Designing a small binder for integration host factor subunit beta

This site poses a mixed chemical problem: a broad spread of aliphatic and aromatic side chains, bordered by both acidic and basic residues. A binder has to cover the oily surface while accommodating the charges around it. The target is integration host factor subunit beta from Candidatus Kinetoplastibacterium.

Target sequence: MTADSLKKIDLLNALSSRLDYISIHDLERAMKAILDIFEDCFASEKRIEIRGFGSFFTAKRCSRIARNPRSGEAIFVSDRLVPCFRPSKLLRNKLSVGKK

Starting binder: GKVTLSLELPKTGEPLEIEGDSEEEAIDYVAVLIPLVLRPAPYKSDKEMKEYQKKSLKELQEENQ

Folding the sequences together gives this model.
């Protein structure tokens, strides 16, 4: 068992509590399917902009020295694109007000 | 204080990072996203669900194209 599986389970439970009309099974399936759609878009270098919600895009990460996970050897890692989410101002304001 | 929720992309395993001021805020972003692209109804297959989500996302993105 890995520590990463605990975080996934915690997320699904939290989502199920917020979205009590959707089963945890359907939440897991929906998450997997939408992430696959996002990944396909990122592979085509497209952004995903959702009005009133935010955007999903890739951002450049600076080059650095990193360790090869297989050998433990230090290697140079060039710039790469990492997937990111930017919430809209409208969404952030909506969630902040809801917390009182 | 910022918190990052990482969602693994299925093909590459690359983390999609959702940043918030708290863990609850990051989870709330996901909780808002799901109803935008998913109807609360059972789907017969993962492919049917994906096709519905694609259509929903396309409609949300292309209103002024």
């Amino acid at each position: 068992m890995t520590a990463d599986s605990l975080k996934k389970i915690d997320l699904l439970n939290a989502l199920s509590s917020r979205l009590d009309y959707i089963s945890i099974h359907d939440l897991e399936r929906a998450m997997k399917a939408i992430l696959d759609i996002f990944e396909d878009c990122f592979a085509s270098e497209k952004r995903i902009e959702i009005r009133g919600f935010g955007s999903f895009f890739t951002a450049k990460r600076c080059s650095r020295i990193a360790r090869n996970p297989r050998s433990g050897e230090a290697i140079f890692v060039s710039d790469r694109l990492v997937p990111c989410f930017r919430p809209s101002k409208l969404l952030r304001n909506k969630l902040s007000v809801g917390k009182k | 204080g910022k918190v990052t929720l990482s969602l693994e992309l299925p093909k590459t395993g690359e983390p999609l990072e959702i940043e918030g001021d708290s863990e609850e805020e990051a989870i709330d972003y996901v909780a808002v996203l799901i109803p935008l692209v998913l109807r609360p109804a059972p789907y017969k297959s993962d492919k049917e669900m994906k096709e519905y989500q694609k259509k929903s996302l396309k409609e949300l993105q292309e209103e002024n194209q």

All structures and binding outcomes here are computed, and none has been measured. The 65-residue binder meets the target with two strands, two helices and their loops. Each variant is made from, and compared with, the best design so far, called the template. Substitutions are always in the binder, and target residues are identified as such.

1. What comes of L38I, in the loop between the helices, with K54W in helix 2? The prediction is essentially unchanged, so the template stays. L38 lies against target I22 and A30, whereas isoleucine only grazes A30. Tryptophan rests on target I37 as lysine does, so its large ring finds no new partner.

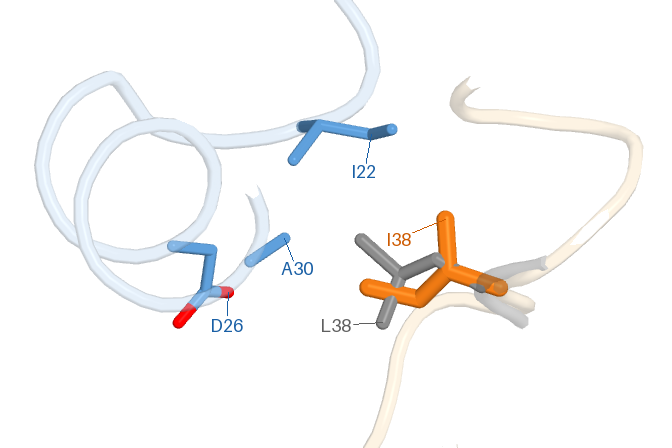
L38I beside target I22, D26 and A30, with the old side chain gray, the new one orange and target residues blue. Here and below, any dashes link polar atoms that lie close in one sampled model; the description keeps to bonds found in a majority of the models.

2. How do S6K in strand 1 and E14I in strand 2 fare? The variant comes out ahead in the prediction and becomes the template. Position 6 has no lasting target contact either way. E14 only skims target L81 and P83, while isoleucine settles against P83. Giving that proline a nonpolar neighbour is the likelier source of the gain, though neither substitution is tried alone.

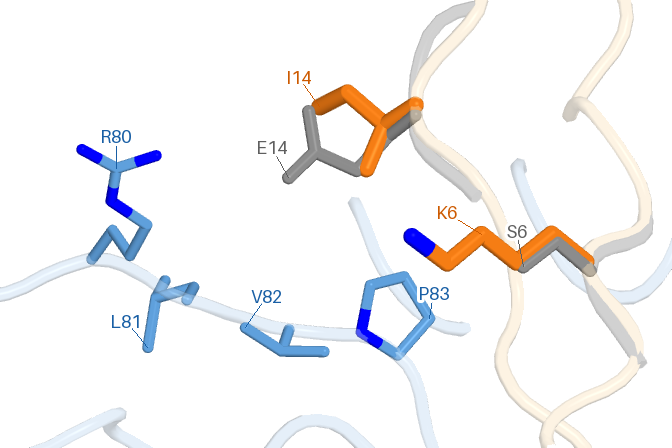
E14I and S6K, with target R80, L81, V82 and P83.

3. What happens with K11P in the loop between the strands and V30R in helix 1? The modelled interface deteriorates sharply, leaving no reliable binding pose. K11 forms salt bridges with target D36 and D40 and a backbone hydrogen bond with target E39. Proline has neither the charge nor a backbone NH. Arginine, meanwhile, brings a charge to where V30 meets target L15 and M31. Either could be responsible.

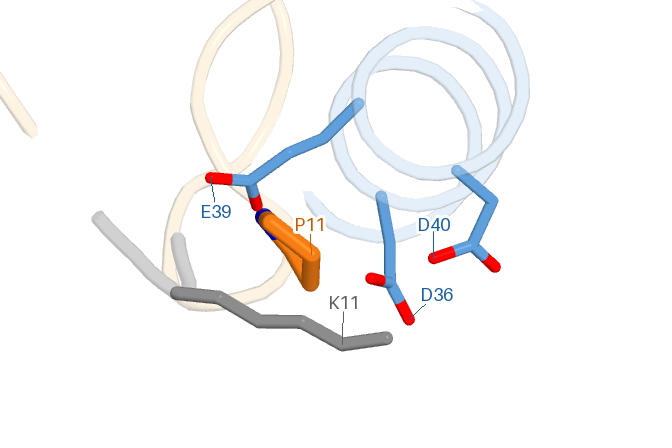
K11P overlaid on the template's pose, near target D36, E39 and D40.

4. What about three aromatics: L9F in strand 1, K11Y in the adjoining loop and L33Y in helix 1? This variant falls far behind in the prediction, and its placement is uncertain. Tyrosine cannot replace the salt bridges of K11. Phenylalanine may crowd the space L9 fills beside target L35, E39 and F42, and Y33 brings a hydroxyl toward target F38, F53 and F56.

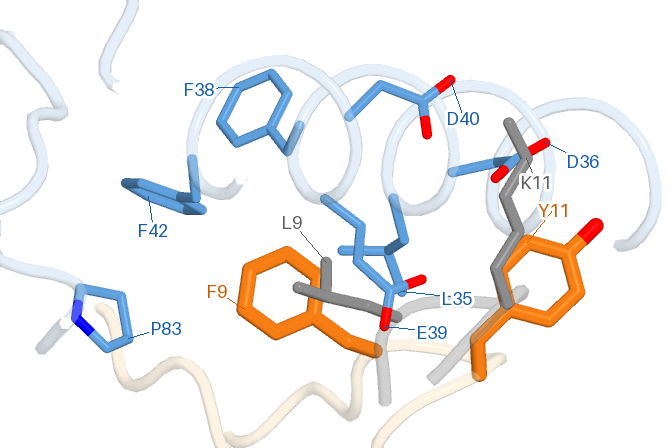
L9F and K11Y, with target L35, D36, E39, D40 and F42.

5. What follows from K50E and L60V, both in helix 2? They are predicted to weaken binding greatly, and no dependable pose emerges. K50 pairs with target D36 and D40, so glutamate probably turns attraction into repulsion. The shorter valine may also lose the hold L60 has on target I50.

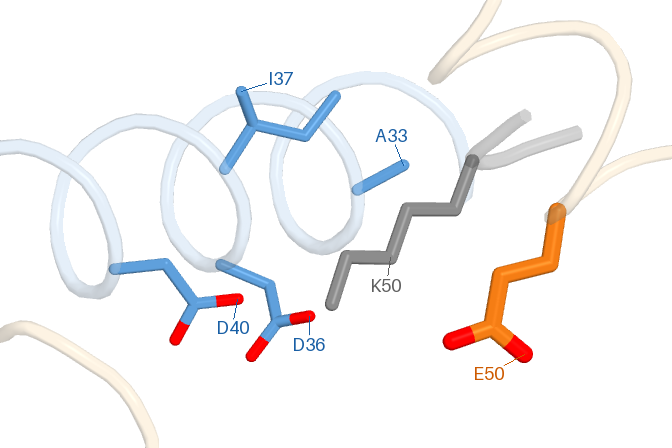
K50E near target A33, D36, I37 and D40.

6. How does the same helix respond to K50G with Q53F? The variant comes out behind in the prediction. Glycine gives up both salt bridges and is a poor helix former. Phenylalanine trades the hydrogen bonds from Q53 to the backbone of target A30 and I34 for nonpolar contact with target I34, I37 and F38. The missing lysine may outweigh anything the ring adds.

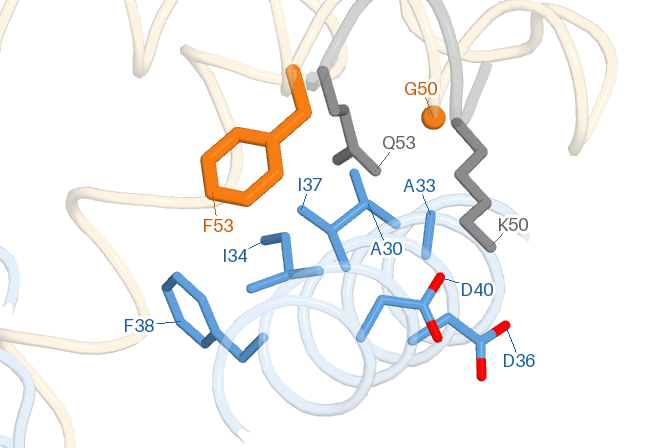
Q53F and K50G, with target A30, I34, D36, I37, F38 and D40.

7. What is the effect of K11V in the loop, V32L in helix 1 and E62Y in helix 2? Predicted binding is much weaker, with no convincing pose. Valine removes the charge facing target D36 and D40, and leucine adds bulk where V32 meets target F53 and L91. E62 has no regular partner to lose. Three different replacements of K11 have now accompanied large losses, which implicates the lysine without isolating it.

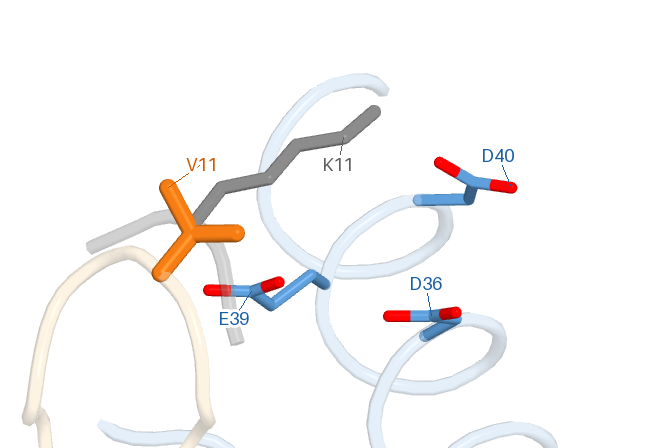
K11V beside target D36, E39 and D40.

8. What do L9R and P10V do at the end of strand 1? The modelled interface deteriorates so badly that its geometry cannot be trusted. Arginine puts a charge on the partly oily patch of target L35, E39 and F42 that L9 covers. Valine removes a proline that leans on target L35 and D36 and may shape the turn carrying K11.

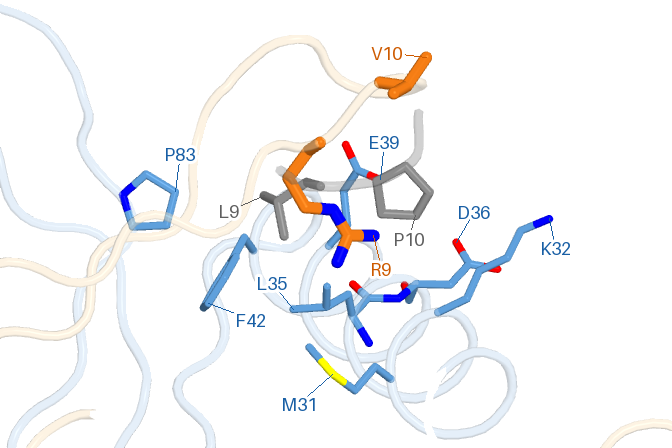
L9R and P10V overlaid on the template's pose, with target L35, D36, E39, F42 and P83.

9. How do L5W in strand 1 and E17R in strand 2 turn out? The variant lands well behind in the prediction, without a settled pose. Tryptophan may be too large where L5 touches target L11. E17 lies against target V82 and pairs its backbone with target P83 and F85. Arginine could in principle keep that pairing, but it may be repelled by nearby target R61.

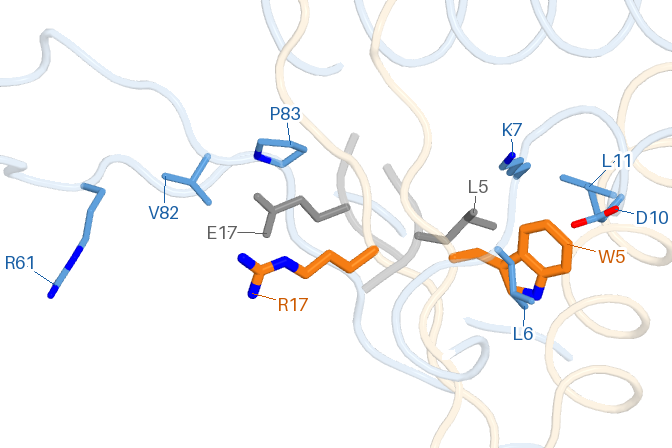
L5W and E17R, with target L11, R61, V82 and P83.

10. What results from an asparagine in each helix, E25N and Q53N? The pair is predicted to weaken binding severely, and no credible pose remains. E25 only brushes target L95, while Q53 reaches the backbone of target A30 and I34. Asparagine may be too short for those bonds and too polar to compensate by packing. It also suits helices less well.

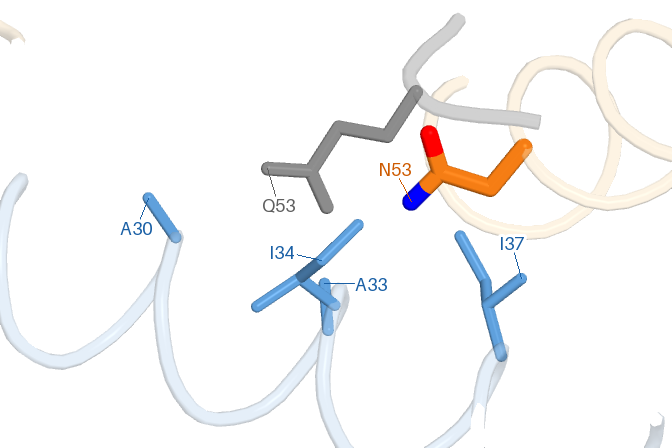
Q53N overlaid on the template's pose, near target A30, A33, I34 and I37.

11. What about L36K in helix 1 with Q53I in helix 2? The modelled interface improves, and this variant is the new template. Isoleucine forgoes the glutamine's hydrogen bonds and nestles against target A30, I34 and I37, a plausible match for that nonpolar helix face. Lysine touches target F53 less than L36 does. Binder E19 also gains a backbone pairing with target F85 and a salt bridge with target R86, so the credit cannot be pinned down.

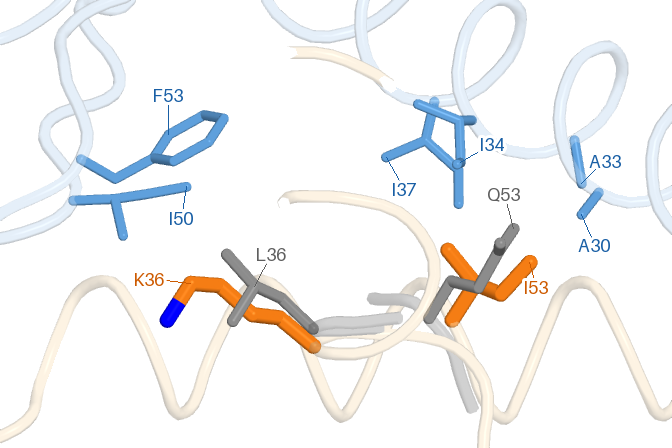
Q53I and L36K, with target A30, I34, I37, I50 and F53.

12. What changes with L38A in the loop plus Y52F and E63A in helix 2? The prediction holds level, and the template is retained. Alanine loses target I22 and hardly reaches target A30, position 52 has no stable partner, and E63 has only a faint contact with target R51 to give up. As in variant 1, the leucine at 38 appears dispensable.

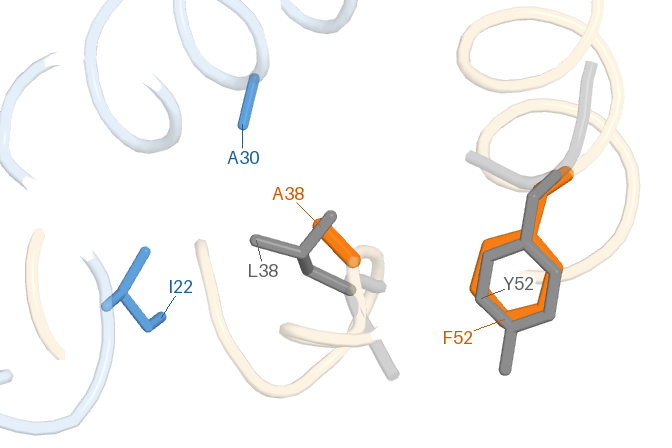
L38A and Y52F, with target I22 and A30.

13. How do E17K in strand 2 and L57Y in helix 2 compare with the template? They are predicted to weaken binding. Tyrosine keeps the leucine's partners, target I37 and F38. Lysine, however, loses the salt bridge from E17 to target R61 and the backbone pairing with target P83 and F85, and binder E19 lets go of target F85 and R86. Charge repulsion plausibly loosens the strand, which would also fit variant 9.

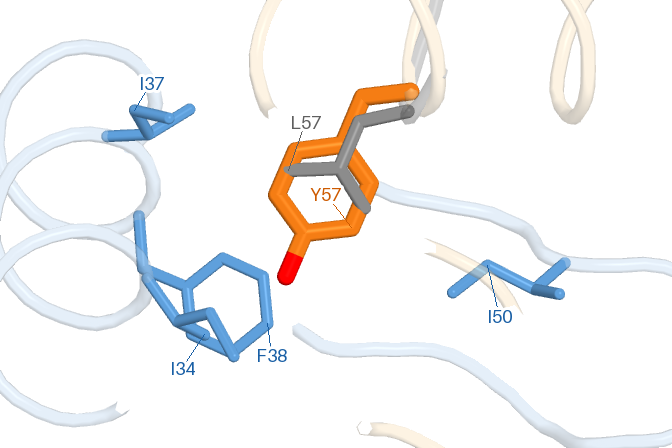
L57Y among target I34, I37, F38 and I50.

14. What happens with L16Q in strand 2 and E24Y in helix 1? The variant comes out far behind in the prediction, with no clear docking position. Glutamine puts a polar amide where L16 sits among target F42, P83 and C84. Tyrosine removes the salt bridge between E24 and target R18. Both losses could matter.

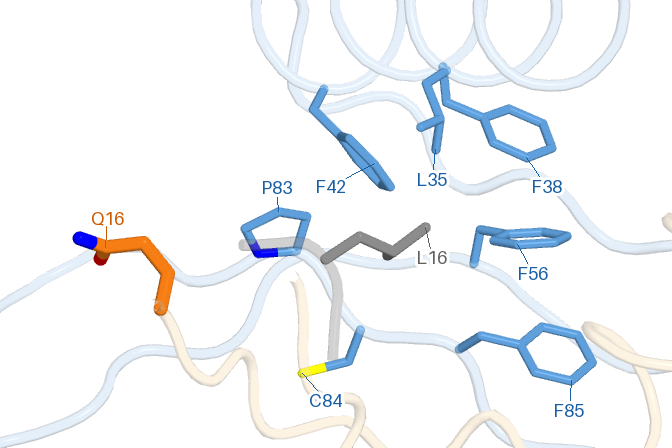
L16Q overlaid on the template's pose, among target F38, F42, F56, P83 and C84.

15. What comes of L33F in helix 1 with Q61E in helix 2? Predicted binding stays about the same, as does the template. L33 touches target F38 and F53, and phenylalanine extends this to target I34, I50 and F56. E61 adds a salt bridge to target K46. Binder I53 and L57 each lose a contact, but it is unclear why the richer packing brings no gain.

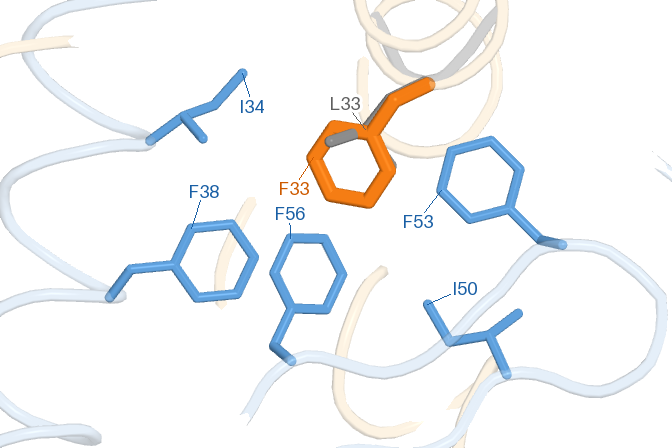
L33F among target I34, F38, I50, F53 and F56.

16. And L33F together with E24D and P35A, all in helix 1? This combination is predicted to strengthen binding and takes over as the template. F33 fills the same pocket, and aspartate keeps the salt bridge to target R18. Alanine makes less contact with target L19 than proline does, but restores a backbone NH that may steady the helix. Binder S22 gains a hydrogen bond to target K99. Since L33F brings no gain in variant 15, its companions may matter here.

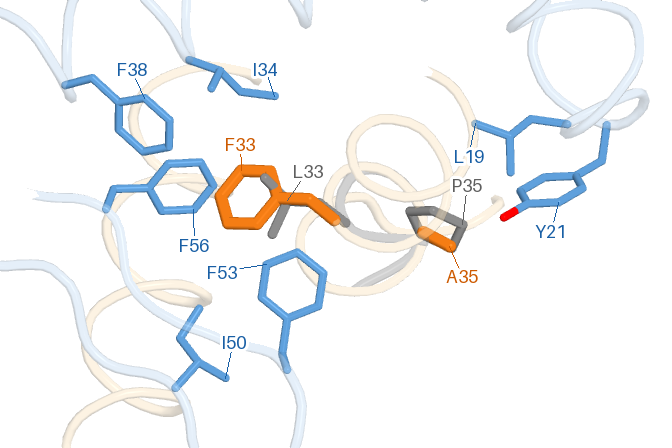
L33F and P35A, with target L19, Y21, I34, F38, I50, F53 and F56.

17. What follows from F33I and I34W, neighbours in helix 1? The modelled interface deteriorates greatly. Isoleucine reaches only target F53 and F85, abandoning most of the phenylalanine's pocket. Binder I34 fits among target L15, L19, L27 and M31, whereas tryptophan lies against target L11, M31, I34, L35 and F38. The changed partners suggest that the ring does not fit the original space.

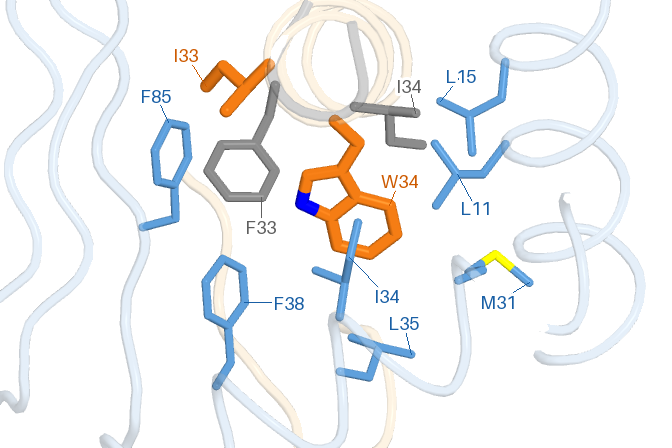
I34W and F33I, with target L11, L15, M31, I34, L35, F38 and F85.

18. How do E8H and L9V in strand 1 fare? The variant falls behind in the prediction. Position 8 only skims target L35 either way, but valine scarcely reaches target L35 and E39, which L9 covers. Binder P10 loses its packing too, and K11 its salt bridge to target D36. The shorter side chain seems to unseat the adjoining loop.

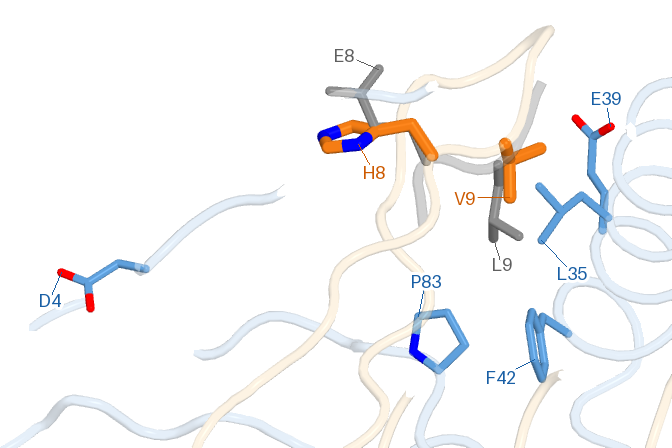
L9V and E8H, with target L35, E39, F42 and P83.

19. What is the effect of Y52F with I53M in helix 2? Binding is predicted to weaken. Position 52 still makes no sustained contact, and Y52F is tolerated in variant 12, so suspicion falls on methionine. It touches target A30 and I34 but loses target I37, perhaps because the flexible chain fits less snugly than branched isoleucine.

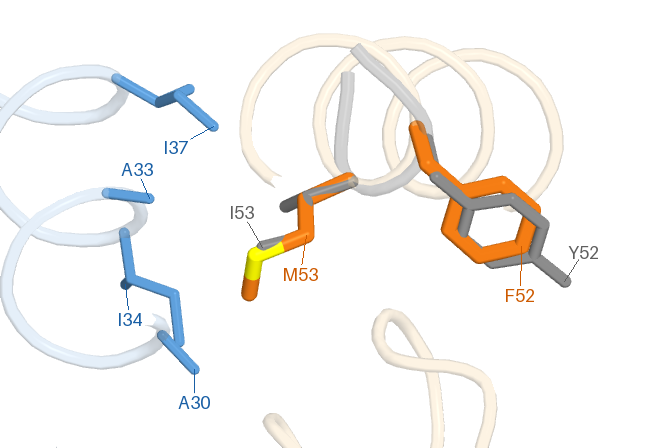
I53M and Y52F, with target A30, A33, I34 and I37.

The best design overall is variant 16, which carries S6K, E14I, E24D, L33F, P35A, L36K and Q53I. It comes out far ahead of the start in the prediction, with a confidently modelled interface.

Final binder: GKVTLKLELPKTGIPLEIEGDSEDEAIDYVAVFIAKVLRPAPYKSDKEMKEYIKKSLKELQEENQ

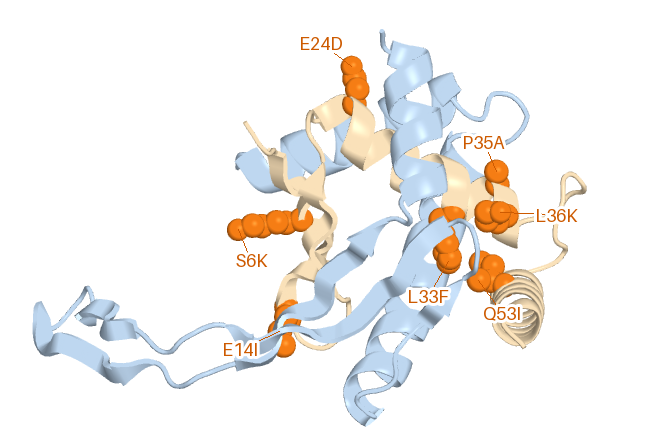
The final complex, with the target pale blue, the binder pale orange and side chains that differ from the start as orange spheres.

The predictions favor a closely fitted nonpolar core, although the evidence comes from combined substitutions. In helix 1, that means phenylalanine or leucine at 33 facing target F38 and F53, with V30 and I34 against target L15 and M31. Isoleucine at 53 suits target I34 and I37. In the strands, L9 covers target L35, while I14 and L16 flank target P83.

Around this core, the predictions favor complementary charges: lysines at 11 and 50 toward target D36 and D40, glutamate at 17 toward target R61 with its backbone pairing intact, and an acid at 24 toward target R18. Position 38 tolerates change. The predictions argue against removing or reversing these charges, putting polar groups at 9, 16 or 30, resizing L9, and placing tryptophan at 34.